# Designing a nanobody against a DUF3421 protein

The target is a DUF3421 domain-containing protein from Agaricomycetes.

Target sequence: MEEDYKTDKCPPPPYPHRPPPSGTRIPLQLNSAFPDLAHTNKPACYDADGVSPVFIGSAIFQRSVHPCKIAPHLPIPCRVPYGSAEVEHDGRYDLLPFDPVTMEWVPTSHGRIPHNRDPVAGGYEENGQHLYHAMGRVNGTWVPGKTGEHLEGCNVAFGGGEHIIRNDYEILCWRSAYLSGEK

Starting nanobody, numbered sequentially along the chain: QVQLVESGGGLVQPGGSLRLSCAASGFSFSKLSMTWVRQAPGKGPEWIATIFSDGGTEYDDSTKGRFTISRDNAKNTLYLQMTSLKPEDTALYYCAKPLLSRFGVRKLEFEYRGPGTQVTVSS

Here is the predicted structure of the unmutated complex.
């Protein structure tokens, strides 16, 4: 229900000195052309064929935001692990370009946030529980997805299904030197 | 199994209002787009409105401003609020889960559709 509030003119948000907790994202929707590689940096990984690039993002729902994979080679690129399925997302989503200068993948398990690390904000459940970007492995293929303390693991969408990985997965975190402003 | 069941149709005078409901089951309703379509006797189907999984909406120009699509994800129910009804709004109204393509959400191609509810606006 879109028309339930009134807005006058809204100035653009201030340009942040540091990246926002969710990083700088590129907004997309079902019929968007995939952005130029200069704006996306490197793929997060490659699909099972070993050649099709896969990226990280967050899918927007009415009252929640879920980390997801973005596979531009698929007819419906945005795929969300939910309800035992690989959900083809038909709404807005955003692409998070991976920046190895500011971000890194950190091993973890059982939904834990690594000690003294700050995860990149990836989204939230309807009840406000935080969701973060994760990278898990299914049959030898790395797949981007979601993690959170309440999930007690990593959920990824692959092959039409939702896969729950409890161990040997990674969570996306800001590099500590970057957040402190030091090298 | 997937079910979509519309209700709320009936006979109404011009200028009147109706609220249609569509009860959904057997799929992840809250995470998917839903569409209302109507079909008058002897005419092809006419797309009315779509509500997307992110809560955004899109309307056909002919009913924009008079019809409002909404959903209650807790009840797995889709709604169409109709106001200022006209005789030309007389049709079978049905809800559907639209097909997706690389070019967008299809307006008149469906993965599932309901049997519809009749709306008759008598002049």
């Amino acid at each position: 229900m879109e028309e339930d509030y009134k807005t006058d003119k809204c100035p653009p948000p201030p340009y942040p000195h540091r990246p926002p907790p969710s990083g700088t994202r590129i907004p997309l929707q079902l019929n968007s052309a995939f952005p130029d590689l200069a704006h996306t940096n490197k793929p997060a990984c490659y699909d099972a064929d070993g050649v099709s690039p896969v990226f990280i993002g967050s899918a927007i729902f009415q009252r929640s935001v879920h980390p997801c994979k973005i596979a531009p080679h698929l007819p419906i690129p945005c795929r969300v692990p939910y309800g035992s399925a690989e959900v083809e997302h038909d709404g807005r989503y955003d692409l998070l370009p991976f920046d190895p200068v500011t971000m890194e993948w950190v091993p973890t398990s059982h939904g834990r946030i690594p000690h003294n690390r700050d995860p990149v904000a990836g989204g939230y459940e309807e009840n406000g529980q935080h969701l973060y970007h994760a990278m898990g492995r299914v049959n030898g293929t790395w797949v981007p997805g979601k993690t959170g303390e309440h999930l007690e693991g990593c959920n990824v969408a692959f092959g039409g299904g939702e896969h729950i990985i409890r161990n040997d997965y990674e969570i996306l975190c800001w590099r500590s030197a970057y957040l402190s402003g030091e090298k | 199994q997937v079910q979509l069941v519309e209700s709320g149709g009936g006979l109404v005078q011009p200028g009147g209002s109706l609220r249609l409901s569509c009860a959904a089951s057997g799929f992840s309703f809250s995470k998917l787009s839903m569409t209302w379509v109507r079909q008058a006797p002897g005419k092809g189907p006419e797309w009315i409105a779509t509500i997307f999984s992110d809560g955004g909406t899109e309307y056909d120009d002919s009913t924009k401003g008079r019809f409002t699509i909404s959903r209650d994800n807790a009840k797995n129910t889709l709604y169409l609020q109709m106001t200022s009804l006209k005789p030309e709004d007389t049709a079978l109204y049905y809800c559907a889960k639209p097909l997706l393509s690389r070019f967008g959400v299809r307006k008149l191609e469906f993965e599932y559709r309901g049997p519809g509810t009749q709306v008759t606006v008598s002049s």

Every structure here, and the effect of every replacement, is inferred from computational prediction rather than measured.

## 1. Positions 33 and 54

What happens when the binder takes two replacements, S to R at position 33 in CDR1 and D to Q at position 54 in CDR2?

Prediction: The design scores below the starting sequence, which remains the parent sequence.

Binder S33 hydrogen-bonds to target D90 through both backbone and side chain. Binder D54 lies against target I60, G91 and R92, forming a salt bridge with R92 and a hydrogen bond to its backbone. The new design has no reliable placement. Glutamine gives up the charge behind that bridge, and arginine may be too bulky beside D90, but either could be responsible.

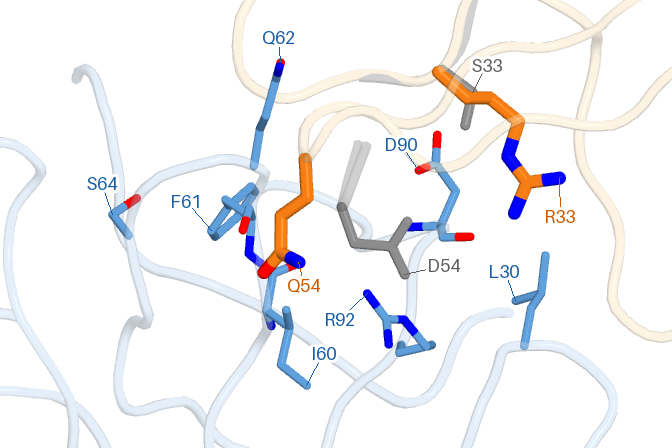
S to R at position 33 and D to Q at position 54, overlaid on the parent pose near target D90 and R92, with old side chains gray, new ones orange and target residues blue. These views use one predicted model apiece and draw its polar contacts as dashes; a bond that most other predictions lack is treated as absent in the text.

## 2. Position 31

How does removing a CDR1 side chain, with K to G at position 31, affect the interface?

Prediction: The modelled interface improves, and this design becomes the parent sequence.

Binder K31 rests against target F61 and Y82 and hydrogen-bonds to target S64. Glycine only grazes target F61, Y82 and V87, but neighbouring binder S30 gains a hydrogen bond to Y82. Removing the long lysine may let the loop settle more favorably, outweighing the lost contacts.

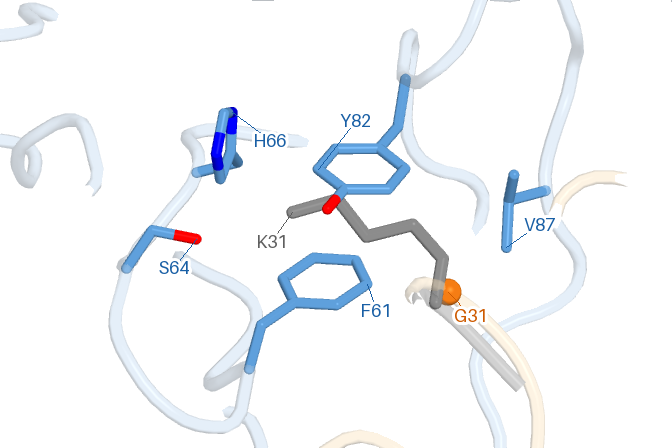
K to G at position 31, with target F61, S64, Y82 and V87.

## 3. Positions 32 and 33

Further along CDR1, what comes of pairing L to H at position 32 with S to V at position 33?

Prediction: Predicted affinity is higher, and both replacements are carried forward.

Binder L32 only brushes target V87, E88 and D90, whereas histidine packs against V87. Binder V33 keeps the backbone hydrogen bond to D90 and trades serine's side-chain bond for packing. Binder S53 loses a hydrogen bond to the backbone of target G91. Closer packing may repay the lost bonds, though neither replacement can be credited alone.

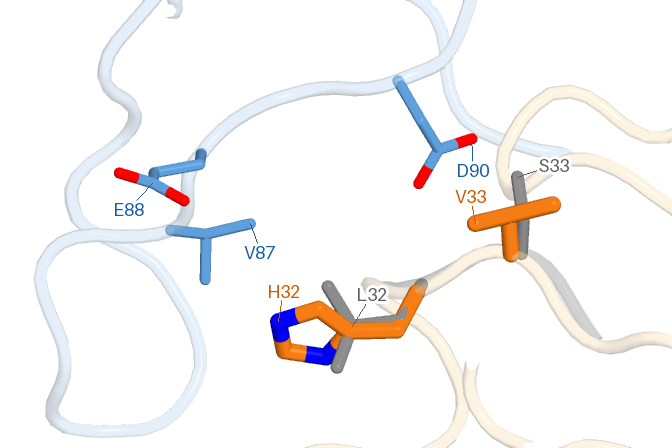
L to H at position 32 and S to V at position 33, with target V87, E88 and D90.

## 4. Positions 52 and 53

How does CDR2 respond to F to N at position 52 together with S to L at position 53?

Prediction: The design scores far below the parent sequence and is set aside.

Binder F52 leans on target D90. Binder S53 packs against target F61, pairs backbone to backbone with target Q62, and hydrogen-bonds to D90 through backbone and side chain. No dependable complex emerges for the new design. Losing either the aromatic ring or the small hydroxyl side chain could weaken the hold on D90.

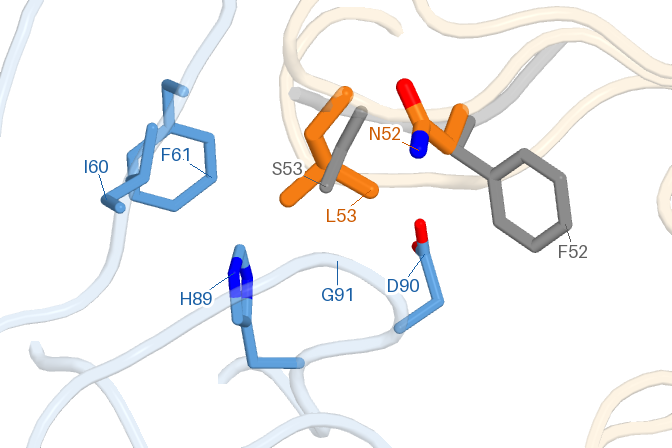
F to N at position 52 and S to L at position 53, overlaid on the parent pose near target F61 and D90.

## 5. Position 100

Leucine and isoleucine are isomers, so what should we expect from L to I at position 100 in CDR3?

Prediction: Predicted affinity is much lower, and leucine stays.

Binder L100 nestles among target L30, I76, E88 and D90. With isoleucine, the binder's placement becomes uncertain. Both residues are hydrophobic, but isoleucine branches nearer the backbone, which suggests that shape matters at this site.

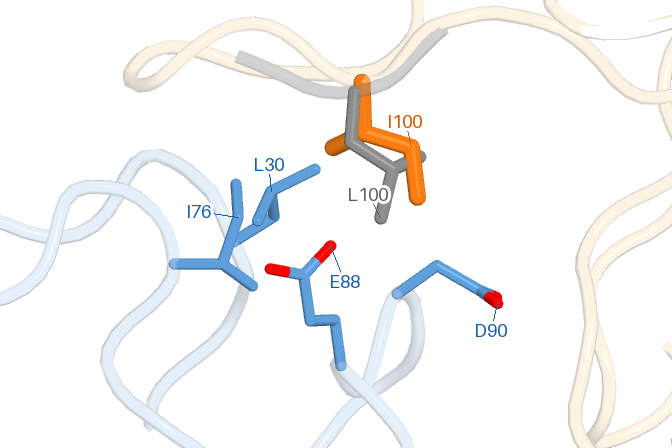
L to I at position 100, overlaid on the parent pose among target L30, I76, E88 and D90.

## 6. Position 53

What does S to L at position 53 do by itself, with binder F52 left in place?

Prediction: The modelled interface deteriorates sharply, so the parent sequence stands.

No convincing bound arrangement appears. Leucine cannot reproduce serine's side-chain hydrogen bond to target D90 and may crowd target F61. This replacement is enough to cause a loss like that in design 4, leaving the effect of asparagine at binder position 52 unknown.

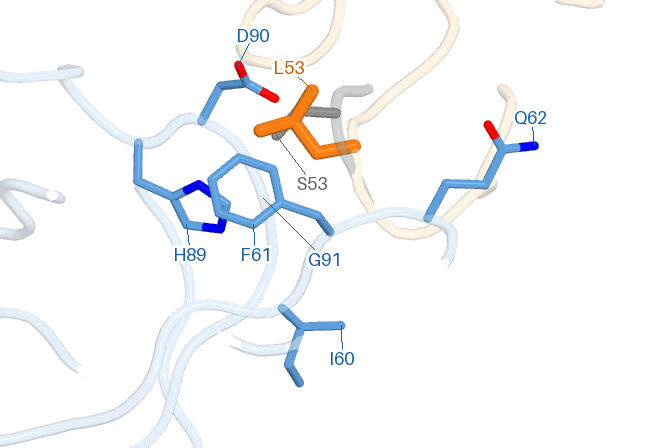
S to L at position 53, overlaid on the parent pose near target F61, Q62 and D90.

## 7. Position 31

Now that the binder carries H32 and V33, what follows from restoring lysine, G to K at position 31?

Prediction: The reversal is expected to reduce affinity greatly, and glycine is retained.

Binder G31 lightly touches target F61, Y82, V87 and D90. Lysine has defined contacts in the starting design, yet here the binder cannot be placed reliably. The altered neighbours may leave less room for it, so a residue's fit is best judged in its current surroundings.

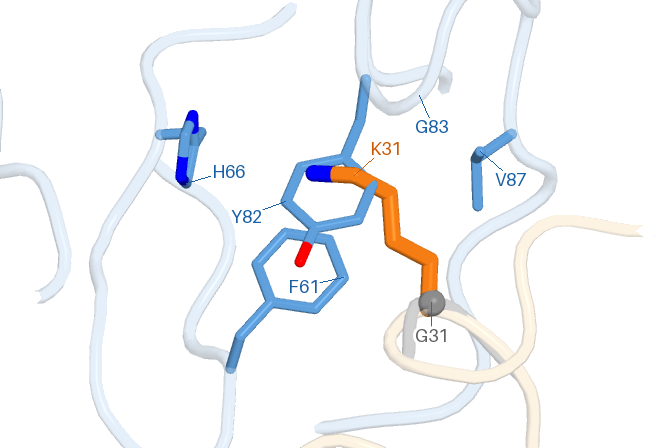
G to K at position 31, overlaid on the parent pose near target F61, Y82 and V87.

## 8. Positions 52 and 100

What if F to H at position 52 in CDR2 accompanies L to F at position 100 in CDR3?

Prediction: The pair scores far below the parent sequence, and neither is kept.

In the parent, binder F52 and L100 both contact target D90, and L100 also reaches target L30, I76 and E88. The new contacts are too uncertain to read. Histidine is more polar than phenylalanine, and a rigid ring may not fit leucine's space, but the two effects cannot be separated.

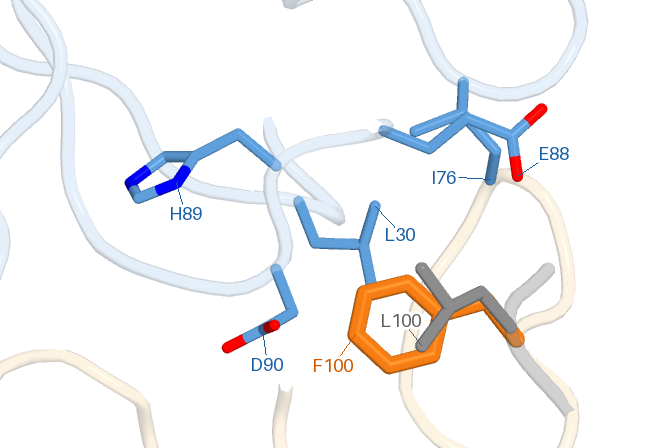
L to F at position 100, overlaid on the parent pose among target L30, I76, E88 and D90.

## 9. Position 53

How does a replacement that keeps the hydroxyl fare, namely S to T at position 53?

Prediction: Predicted affinity is far lower, so serine remains.

Threonine could in principle preserve serine's hydrogen bonds to target D90 and Q62, yet the design finds no clear docking position. Its extra methyl group may crowd target F61 or disturb the loop. Taken with leucine, this suggests that small size matters as well as polarity.

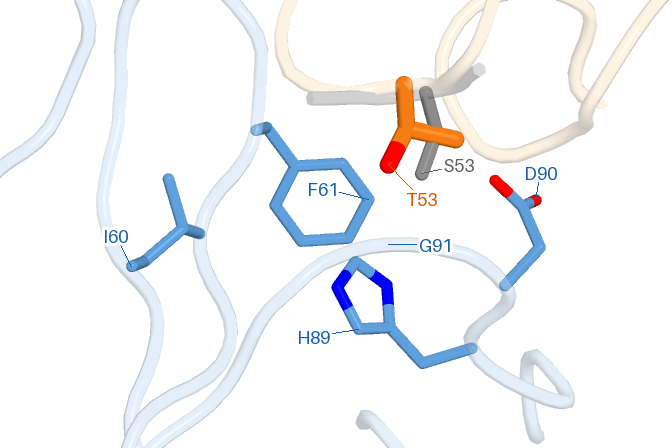
S to T at position 53, overlaid on the parent pose near target F61, D90 and G91.

## 10. Position 102

What is the effect of exchanging charge for hydrophobicity in CDR3, with R to I at position 102?

Prediction: The modelled interface deteriorates severely, and arginine stays.

Binder R102 skims target L30, N31, P72, L74, P75 and I76. Although this patch is mostly nonpolar, the isoleucine design yields no trustworthy complex. Arginine's reach or flexibility may matter, but such light contacts do not explain so large a loss.

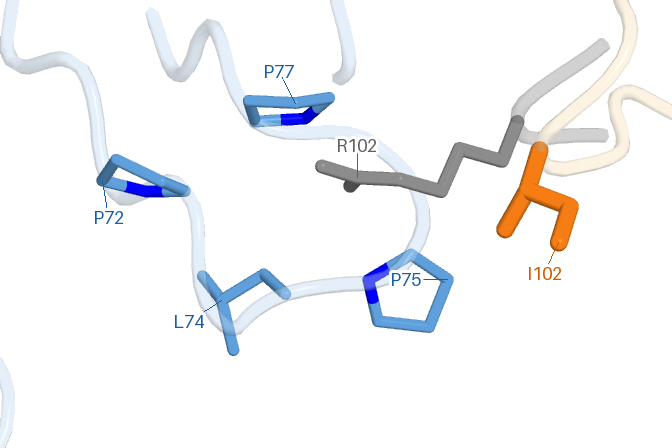
R to I at position 102, overlaid on the parent pose near target P72, L74 and P75.

## 11. Position 104

What happens when CDR3 gains a side chain through G to I at position 104?

Prediction: This design scores far below the parent sequence and is dropped.

Binder G104 makes only glancing contact with target L30 and N31, and where isoleucine would sit is unresolved. Glycine permits backbone angles that branched residues resist, so the cost may lie in the loop's shape.

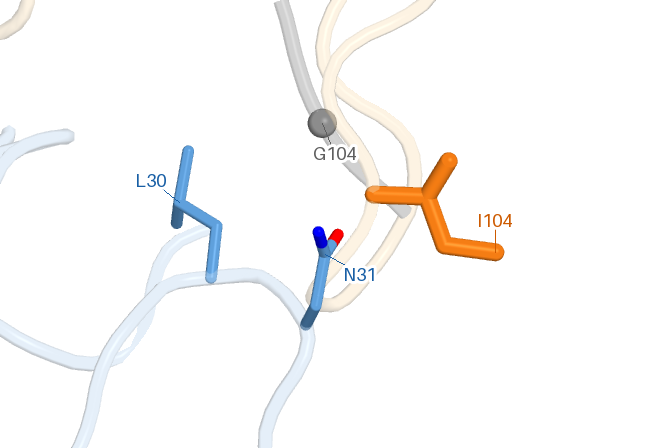
G to I at position 104, with target L30 and N31.

## 12. Position 55

What does a single added methyl group do in CDR2, as in G to A at position 55?

Prediction: It is expected to reduce affinity substantially, and the parent sequence is unchanged.

Binder G55 just reaches target Q62, while the alanine design has no well-defined binding mode. That faint contact explains little. Glycine may instead support the turn that presents binder S53 and D54 to the target.

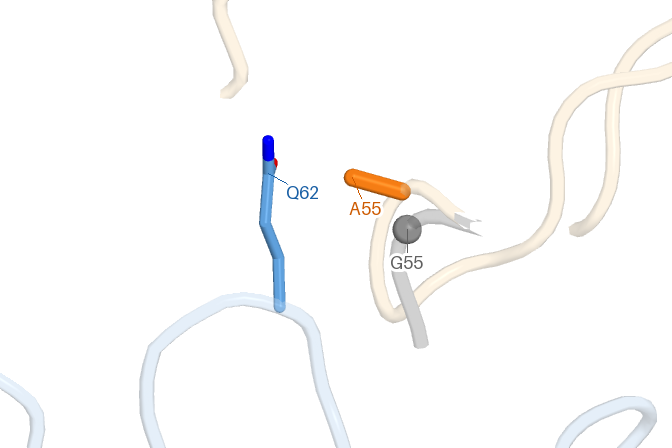
G to A at position 55, overlaid on the parent pose beside target Q62.

## 13. Position 30

Back in CDR1, how does S to I at position 30 compare with the parent sequence?

Prediction: Predicted affinity is lower, and serine is kept.

Binder S30 hydrogen-bonds to target Y82, and isoleucine packs against that tyrosine instead. Elsewhere, binder H32 loses its packing with target V87, as does binder L100 with target L30. The new nonpolar contact apparently fails to repay these losses.

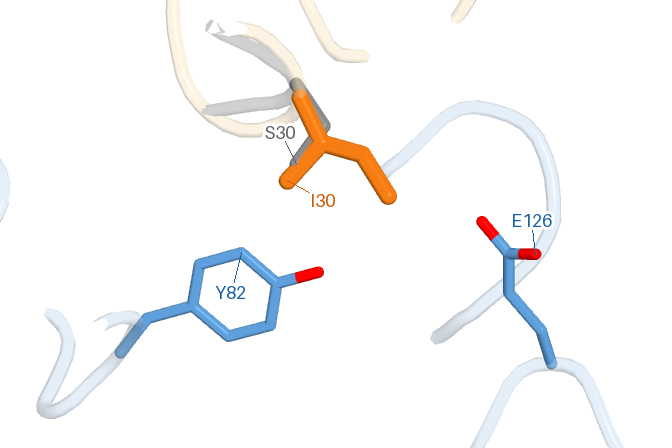
S to I at position 30, with target Y82 and E126.

## 14. Position 101

What follows from removing a hydroxyl in CDR3, with S to A at position 101?

Prediction: The modelled interface deteriorates markedly, so the replacement is discarded.

Binder S101 lies at the fringe of target L30, P75 and I76, and the alanine design cannot be docked with confidence. The contacts do not account for this. Perhaps the hydroxyl helps organize CDR3 itself.

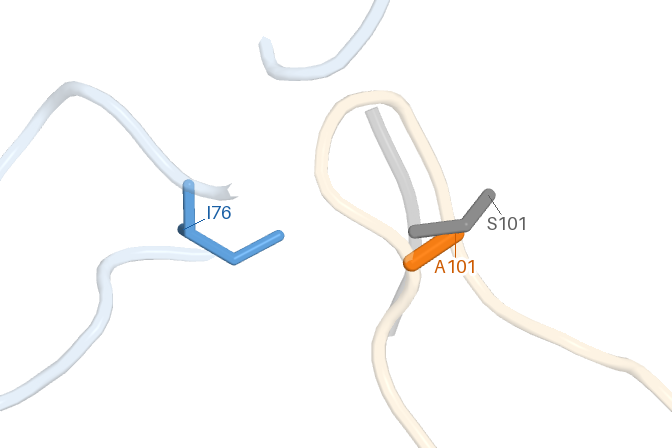
S to A at position 101, overlaid on the parent pose beside target I76.

## 15. Position 28

How does a larger, nonpolar residue fare early in CDR1, with S to L at position 28?

Prediction: Predicted affinity is much higher, and this design becomes the parent sequence.

Binder S28 scarcely reaches target Y82 and G83, whereas leucine packs against both, although binder H32 no longer presses on target V87. Leucine plausibly buries part of the tyrosine ring. Unlike isoleucine at position 30, it adds this contact while preserving binder S30's hydrogen bond to Y82.

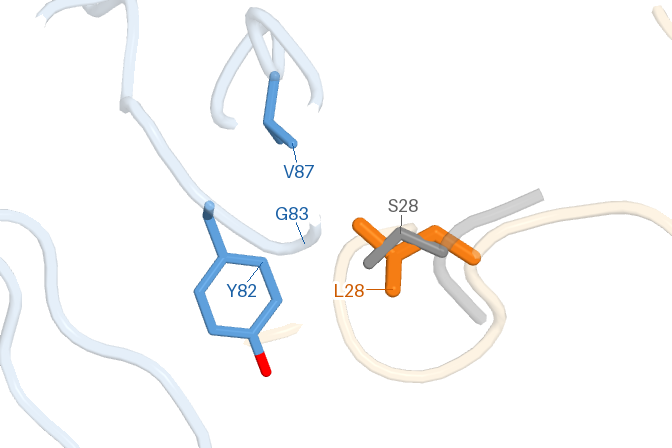
S to L at position 28, with target Y82, G83 and V87.

## 16. Position 101

On this new parent sequence, what does S to V at position 101 bring?

Prediction: The design scores far below its parent, and serine stays.

Binder S101 only grazes target L30 and I76. Valine might seem suited to those nonpolar neighbours, but no credible placement results. Since alanine also fares poorly, the missing hydroxyl is a likelier common cause than bulk.

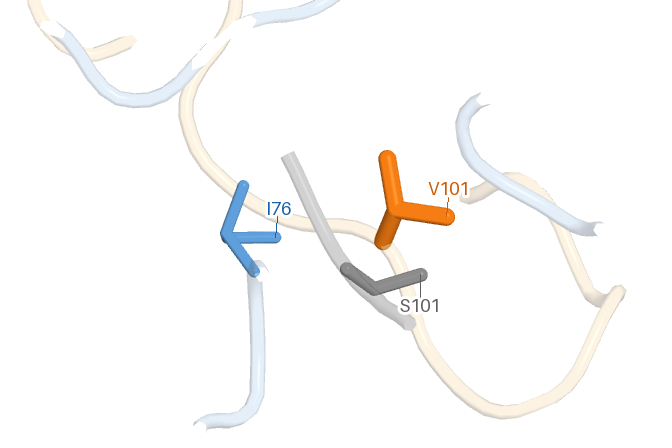
S to V at position 101, overlaid on the parent pose beside target I76.

## 17. Positions 53 and 101

What do two negative charges do, S to D at position 53 and S to E at position 101?

Prediction: Together they are expected to reduce affinity greatly, and neither is adopted.

The binder docks differently. Where binder S53 engages target F61, Q62 and D90, aspartate packs and hydrogen-bonds only with Q62. Binder position 101 moves from target L30 and I76 to the edge of target I60 and R92. Repulsion from the acidic target residues E88 and D90 could drive this shift, though neither replacement is tested alone.

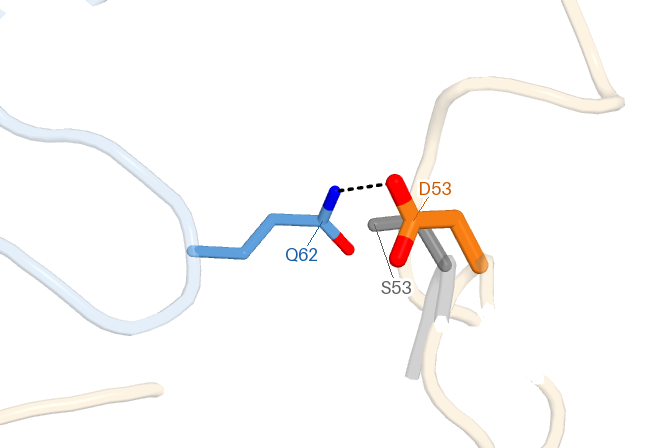
S to D at position 53 beside target Q62, with the parent binder overlaid on the new pose.

## 18. Position 100

How does CDR3 respond to a ring bearing a hydroxyl, with L to Y at position 100?

Prediction: Predicted affinity is far lower, and the parent sequence stands.

Binder L100 now sits against target I76, E88 and D90, while the tyrosine design has no settled position. The ring may be too large for this space. Alongside the isoleucine result, this points to a preference for leucine's particular shape.

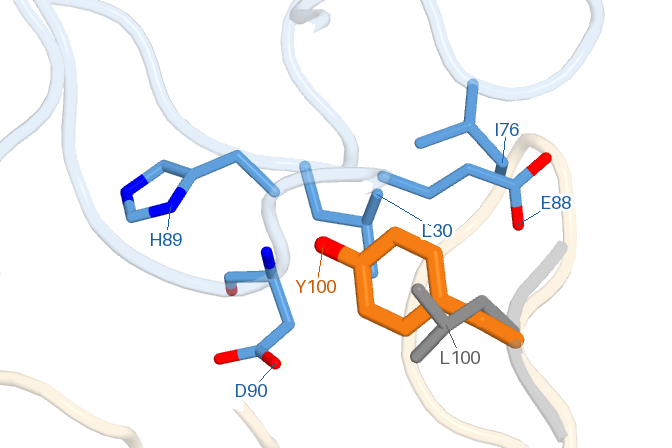
L to Y at position 100, overlaid on the parent pose among target L30, I76, E88 and D90.

## What this target wants from a binder

The best sequence overall is design 15: QVQLVESGGGLVQPGGSLRLSCAASGFLFSGHVMTWVRQAPGKGPEWIATIFSDGGTEYDDSTKGRFTISRDNAKNTLYLQMTSLKPEDTALYYCAKPLLSRFGVRKLEFEYRGPGTQVTVSS

It scores far above the starting sequence, and its interface is predicted with confidence. All its replacements lie in CDR1: S to L at position 28, K to G at position 31, L to H at position 32 and S to V at position 33.

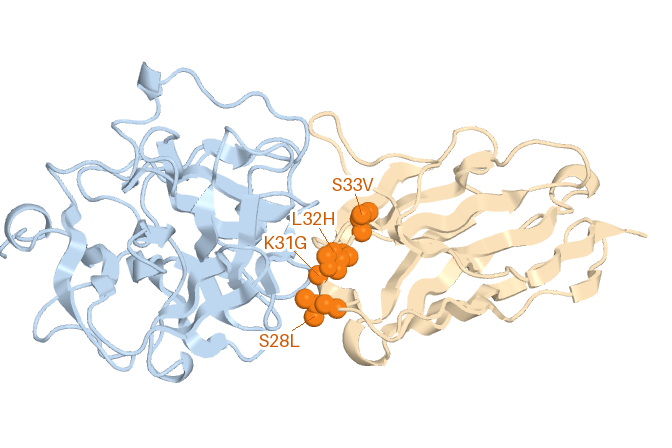
The whole final complex, with the target pale blue, the binder pale orange and side chains that differ from the start as orange spheres.

The predictions favor a binder that surrounds target D90 with V33, F52, S53 and L100. They call for a small hydroxyl-bearing serine at position 53 and leucine's shape at position 100. Nearby, the binder's acidic D54 pairs with target R92, and its framework N73 hydrogen-bonds to target Q62.

Around target Y82, they favor hydrophobic leucine at binder position 28, hydrogen-bonding serine at 30 and glycine at 31. Binder H32 and V33 are supported only as a pair.

They disfavor larger residues at binder position 53, isoleucine or aromatic rings at 100, and lysine at 31. They also favor keeping binder G55, S101, G104 and R102, the last of which rests against target P75 in the final complex. A residue with little direct contact is not necessarily free to change.